The target is a glyoxalase from Burkholderiales, and the binder is an antibody Fv.

Target sequence: MDSARRGAEARAFVPASDFARSQQFYLDLGFAREFAQADLAGFRLGSTAFLLQNFHVPEHTANFQMHLTLADLDGFWAKLQRDSLAERYGVRAEPPSVKPWGLKDMVLFDPSGVLWRIAQRLELPT

Starting design: VH: EVQLVESGGGLVQPDGSLRLSCAVSGYSISSGSMFNWIRQTPGKGLEWVASVFGNTVEFYNPSVKGRITISRDGSKNTFYLQMNSLRAEDTAVYYCAKTVSVDGTVGLAVWGQGTLVTVSS VL: DIQLTQSPSSLSASVGDRVTITCRASKSVIYEGNNYLNWYQQKPGRAPKLLIYAASRLESGVPSRFSGSGSGTDFTLTISSLQPEDFATYYCQQAYELPLTFGQGTKVEIK

The site combines target strand residues H67, S97, V98, K99, G102, L103, D105, V107 and R117 with loop residues E94, P100, W101, L122 and E123. Numbering runs sequentially along each chain, and binder residues carry a VH or VL label. All structures and shifts in binding here are computed, not measured. Each round starts from the baseline, the best design so far.

## Round 1

For this binder, VH T56W, VH F59D and VL K27R together are predicted to hinder binding severely. The variant has no reliable docked structure, so only the old contacts offer clues. VH F59 rests against target V98 and L122, VL K27 forms a salt bridge with target E94, and VH T56 grazes target E123. Arginine keeps the positive charge, but aspartate on a hydrophobic patch and a bulky tryptophan are both plausible liabilities.

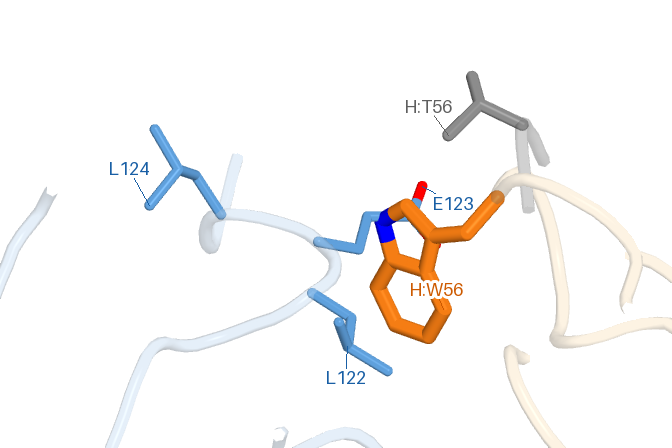
VH T56W overlaid on the earlier pose near target L122, E123 and L124, with the old side chain gray, the new one orange and target residues blue. Only one of the repeated predictions is pictured each time, with dashes for its possible hydrogen bonds; the discussion ignores those that don't recur across predictions.

## Round 2

The variant with VL K27I, I30L and Y96D gets a predicted verdict of highly detrimental, and its placement is uncertain. Isoleucine cannot keep the VL K27 salt bridge, and aspartate lacks the VL Y96 ring, which lies against target K99 and presents a hydroxyl to target R117. VL I30 hydrogen-bonds to that arginine through its backbone, which leucine could in principle still do. The cost cannot be split among the changes.

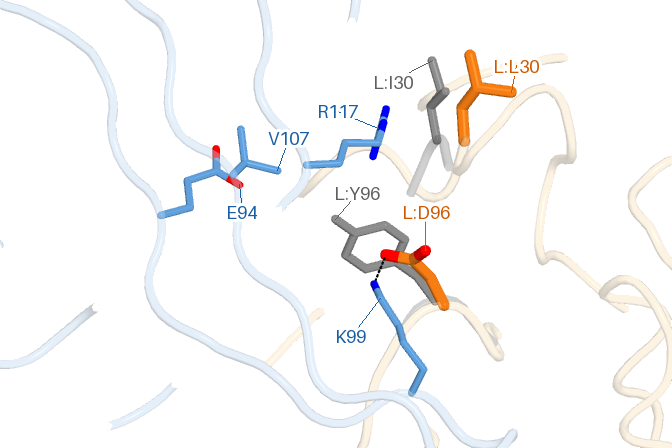
VL Y96D and I30L with target E94, K99, V107 and R117.

## Round 3

With VL K27G and Y31I, predicted binding comes out far weaker than the baseline, with no dependable pose. Glycine gives up the charge pairing with target E94. VL Y31 sits against target W101 and R117, whose flat side chains suit an aromatic partner, and a shorter, branched isoleucine probably covers them poorly.

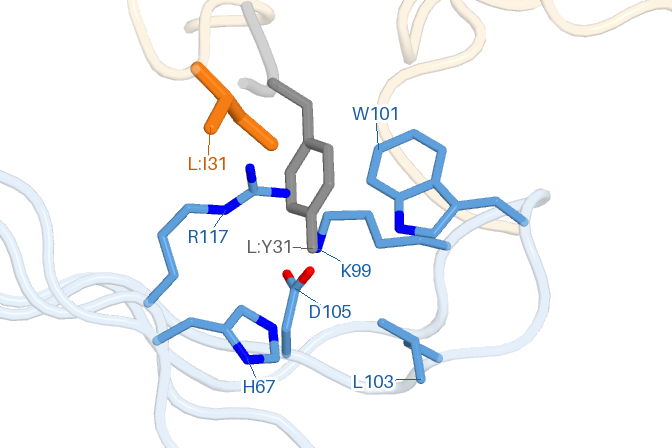
VL Y31I with target H67, K99, W101, D105 and R117.

## Round 4

VH V102Y with VL L98G is expected to hurt binding badly, and the complex is not modelled convincingly. VL L98 makes a backbone-to-backbone hydrogen bond with target V98 while its side chain covers target V98 and P100. Glycine removes that cover and may loosen the backbone. VH V102 only brushes target W101, but a tyrosine there could crowd it.

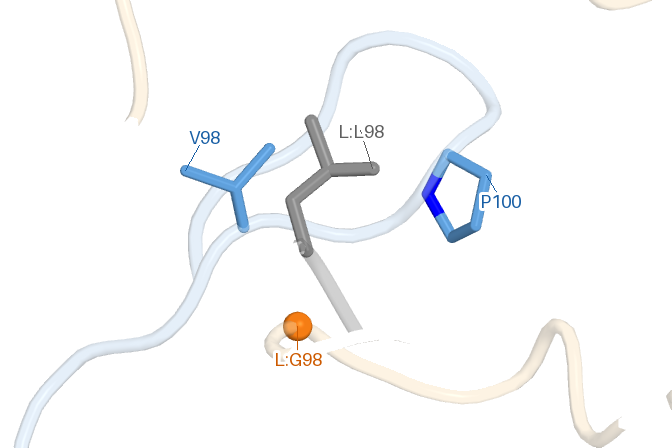
VL L98G with target V98 and P100.

## Round 5

For VH F59W plus VL Y31E, the computed verdict is strongly detrimental, again without a trustworthy pose. Glutamate might look like a partner for target R117, but it sacrifices the ring against target W101 and brings negative charge toward target D105. Tryptophan may also be too large for the space VH F59 fills beside target V98 and L122.

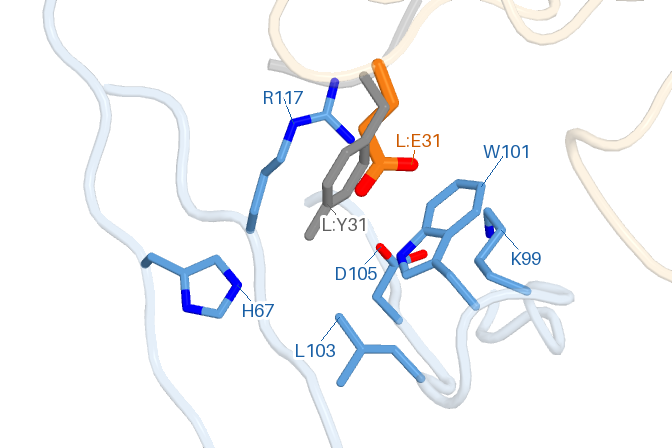
VL Y31E with target H67, K99, W101, D105 and R117.

## Round 6

With VL Y96F, modelled binding is about equal to the baseline. The ring still lies against target K99, while the hydrogen bond to target R117 goes with the hydroxyl. Since this change stands alone, it suggests that bond is worth little. The baseline keeps tyrosine.

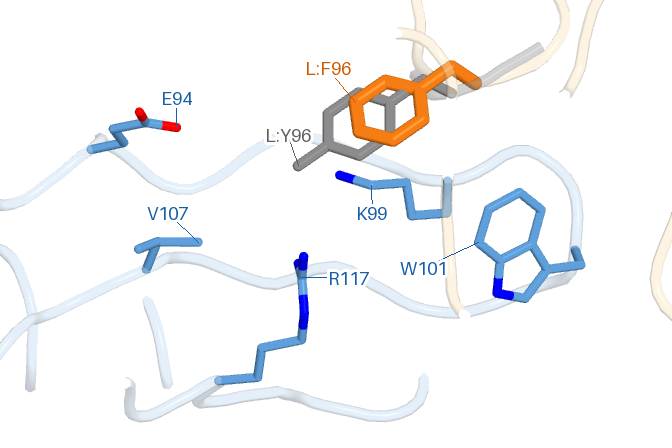
VL Y96F with target E94, K99, W101, V107 and R117.

## Round 7

VH N55G, VL Y96H and VL L98I together are predicted to hinder binding. VH G55 loses the backbone hydrogen bond to target E123, perhaps through added flexibility, and VL H96 only skims target V98 through W101. VL I98 keeps leucine's contacts, making it the least obvious suspect. Elsewhere, VH V57 gains contact with target L122, and VL Y31 trades target R117 for D105.

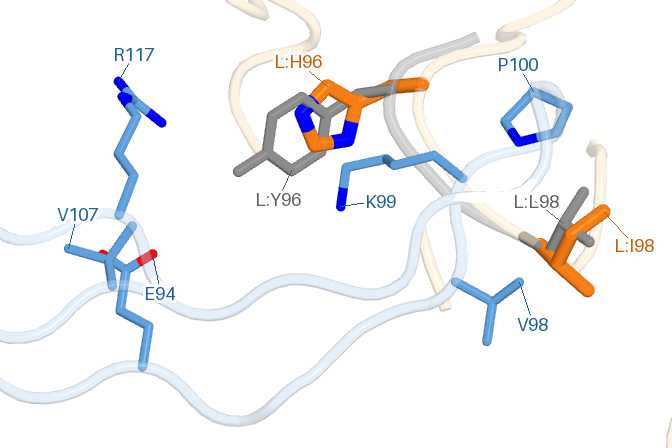
VL Y96H and L98I with target V98, K99, P100 and R117.

## Round 8

The predicted verdict on VH V57S, VL K27N and VL Y96R is inconsequential, so the baseline stays. VH S57 swaps side-chain contact with target E123 for a backbone hydrogen bond, and VL Y31 again shifts from target R117 to D105. VL N27 loses the salt bridge, and VL R96 puts positive charge beside target K99 and R117. The contacts do not explain why this is tolerated, but neither VL K27 nor a ring at VL 96 appears indispensable.

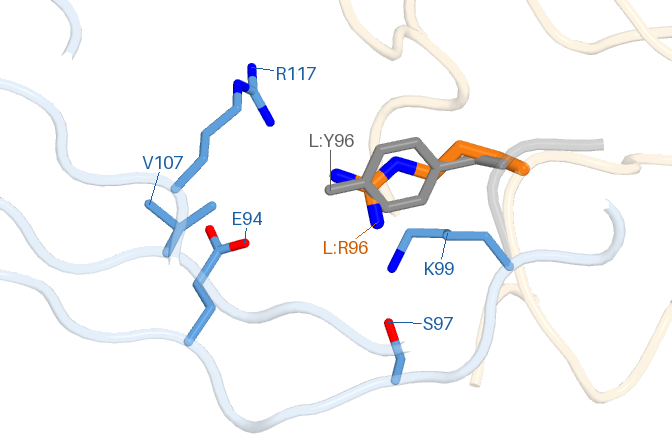
VL Y96R with target E94, S97, K99, V107 and R117.

## Round 9

With VL Y31L and Y36S, computed binding falls far below the baseline, and no pose is credible. Both tyrosines contact target W101, so this pair strips VL of its aromatic contacts with the indole. Every replacement of VL Y31 so far has accompanied a large predicted loss, though always alongside another change.

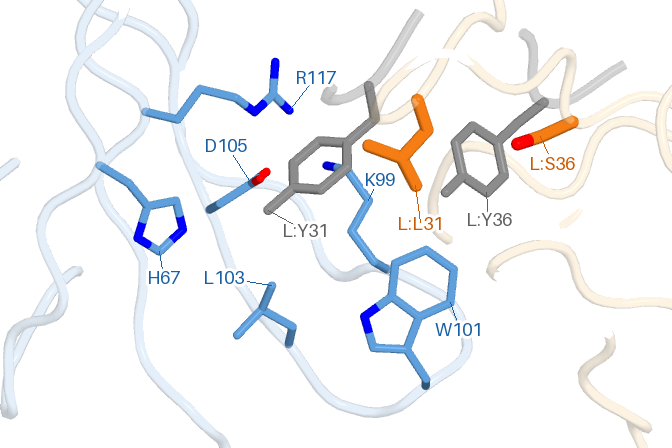
VL Y31L and Y36S with target H67, K99, W101 and R117.

## Round 10

For this binder, VL Y96H with L98F is expected to hinder binding, and the docking is unresolved. Histidine at VL 96 made only glancing contact in round 7 and may again be a poor stand-in against target K99. Phenylalanine could also be too bulky for leucine's place against target V98 and P100, disturbing the backbone pairing.

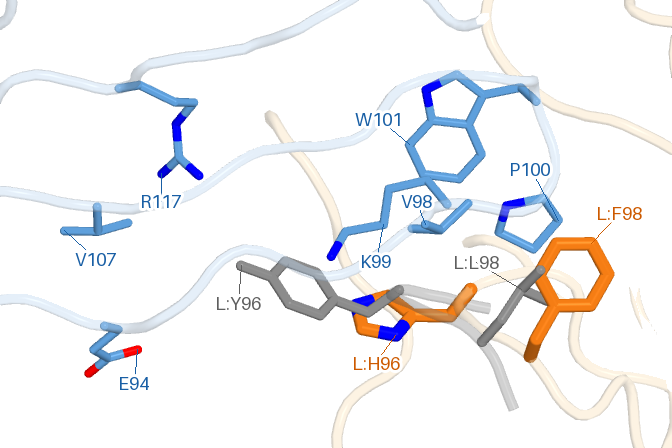
VL Y96H and L98F with target V98, K99, P100 and R117.

## Round 11

VH F53Y earns a predicted verdict of beneficial and enters the baseline. Phenylalanine touched target W101 and G102, whereas tyrosine keeps G102 and reaches L122 and E123. VH V106 now meets target W101, and VL Y31 adds contact with target D105. The hydroxyl shows no hydrogen bond of its own, so the gain may come from a better-seated ring and the adjustments around it.

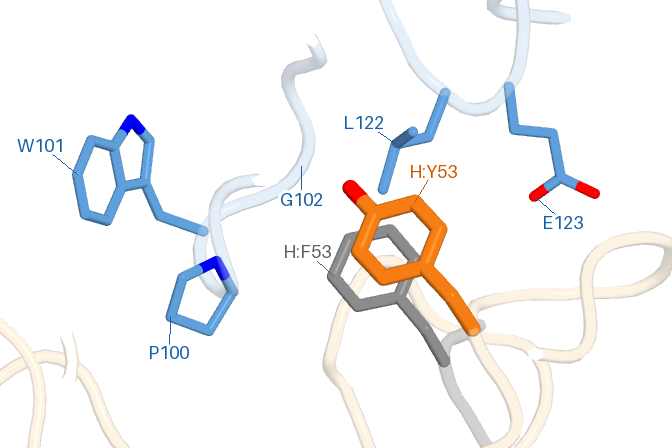
VH F53Y with target W101, G102, L122 and E123.

## Round 12

With VL E59Q, predicted binding is about level with the baseline. Neither residue makes lasting contact with the target, so removing this distant charge has little to act on. The change is not kept.

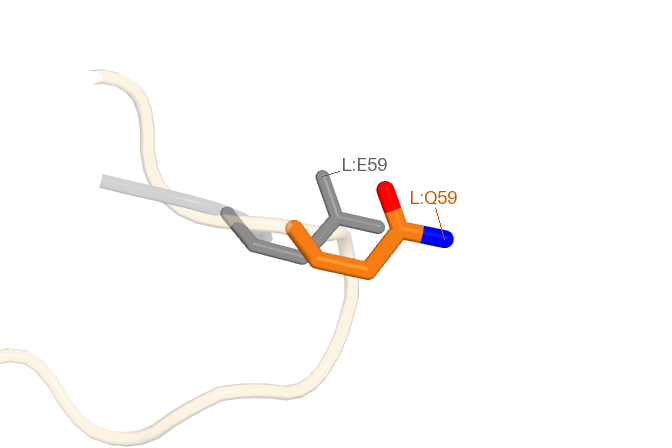
VL E59Q, with no target residue close enough to draw.

## Round 13

VH G54P, VL I30L and VL Y96R together are predicted to impair binding heavily, leaving no reliable pose. VH G54 lies at the fringe of target E123, and proline could distort this loop by restricting its backbone. VL R96 was tolerated in round 8, which points toward the other changes. VL I30L, at the residue whose backbone meets target R117, also featured in round 2's large drop but is never tested alone.

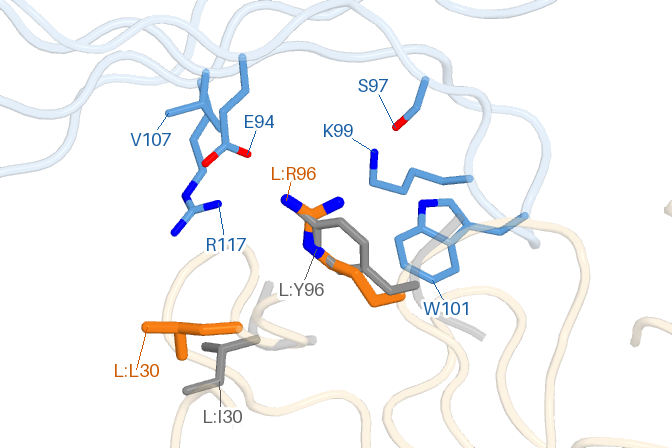
VL Y96R and I30L with target E94, K99, W101 and R117.

## Round 14

The computed verdict on VH V57N with G107A is beneficial, and both join the baseline. VH V57 had only slight contact with target L122 and E123, while asparagine settles against L122, where its amide could engage exposed backbone. VH 107 stays clear of the target, though alanine might steady CDR-H3. Either could supply the gain, which comes despite losing the VL I30 hydrogen bond to target R117.

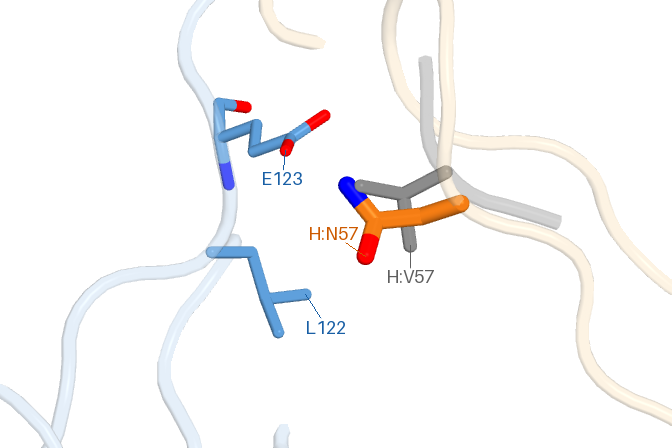
VH V57N with target L122 and E123.

## Round 15

With VH T56R, expected binding roughly matches the baseline, so threonine stays. By now VH T56 hydrogen-bonds to target E123, while arginine hardly reaches it and forms no salt bridge. An opposite charge nearby does not guarantee a pairing, since the side chain also needs the geometry.

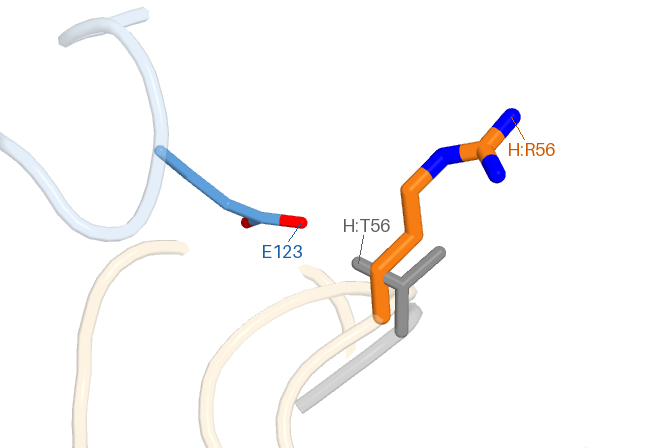
VH T56R with target E123.

## Round 16

For this binder, VH S31D, VH T99V and VL E32G together are predicted to help binding, and all are carried forward. Valine replaces threonine's hydroxyl with a methyl, turning a glancing touch on target P100 into real contact that suits the nonpolar ring. VH 31 stays off the target, and VL G32 drops a faint contact with target H67. VL I30 regains its bond to target R117, while VL Y31 loses contact with target K99 and a hydrogen bond to D105. The valine is an appealing explanation, but it is not isolated.

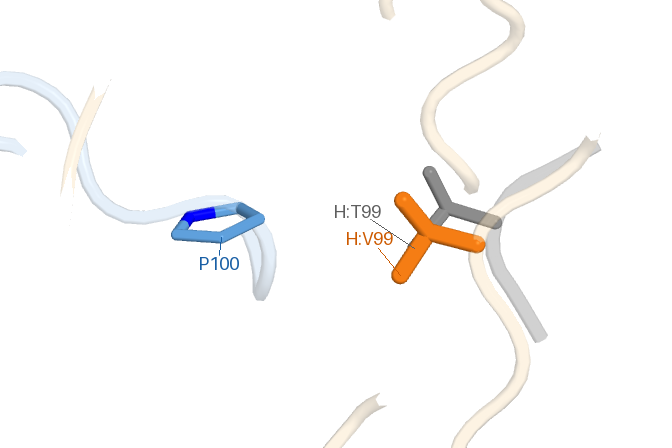
VH T99V with target P100.

## Round 17

For VH G32N, Y53F and N55S, the modelled verdict is inconsequential, and the baseline stands. VH F53 regains target W101 while keeping G102 and L122, and VH N32 brushes target E123 and L124. VH S55 keeps the backbone bond to target E123 and adds a side-chain one, and VH N57 also bonds to that glutamate. Meanwhile VH T56 loses its backbone bond there and VH V99 loses target P100, so gains and losses may cancel.

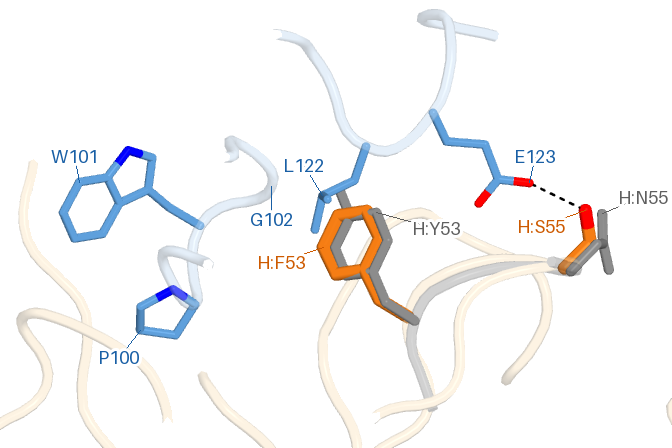
VH Y53F and N55S with target W101, G102, L122 and E123.

## What this target wants

The best design is the round 16 baseline, carrying VH S31D, F53Y, V57N, T99V and G107A plus VL E32G. Its predicted binding is far better than the start's, with a confidently modelled interface.

Final design: VH: EVQLVESGGGLVQPDGSLRLSCAVSGYSISDGSMFNWIRQTPGKGLEWVASVYGNTNEFYNPSVKGRITISRDGSKNTFYLQMNSLRAEDTAVYYCAKVVSVDGTVALAVWGQGTLVTVSS VL: DIQLTQSPSSLSASVGDRVTITCRASKSVIYGGNNYLNWYQQKPGRAPKLLIYAASRLESGVPSRFSGSGSGTDFTLTISSLQPEDFATYYCQQAYELPLTFGQGTKVEIK

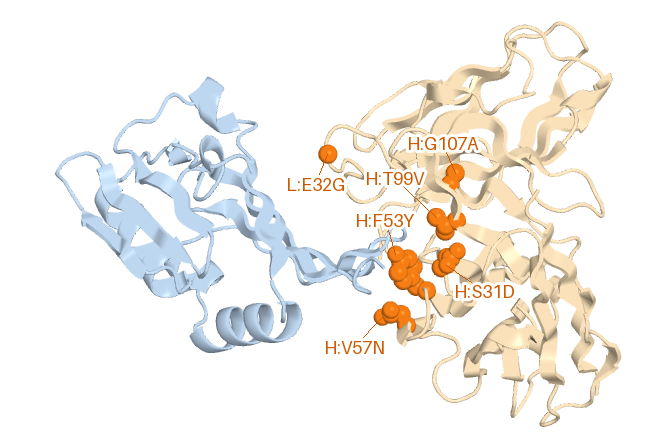
The whole final complex, with the target pale blue, the binder pale orange and side chains that differ from the start as orange spheres.

The predictions favor nonpolar and aromatic cover around target P100 and W101. VH M34, V99 and V106 and VL L100 surround the proline, while VL Y31 and Y36 join VH V106 against the tryptophan. Along the adjoining strand, they favor a leucine-sized residue at VL 98, backbone-paired with target V98, and phenylalanine at VH 59 against target V98 and L122. VL E97 hydrogen-bonds to target S97 and forms a salt bridge with K99.

Near target L122 and E123, they favor a ring at VH 53 followed by compact polar residues at VH 55 to 57. Tyrosine at VH 53 is the only isolated predicted gain, although phenylalanine holds level alongside other changes. VL 96 accepts tyrosine or phenylalanine, and the VL K27 salt bridge appears negotiable.

The predictions argue against nonaromatic residues at VL 31 and 36, glycine or phenylalanine at VL 98, histidine or aspartate at VL 96, leucine at VL 30, proline at VH 54, and aspartate or tryptophan at VH 59. These warnings all come from combined changes, so each is tentative.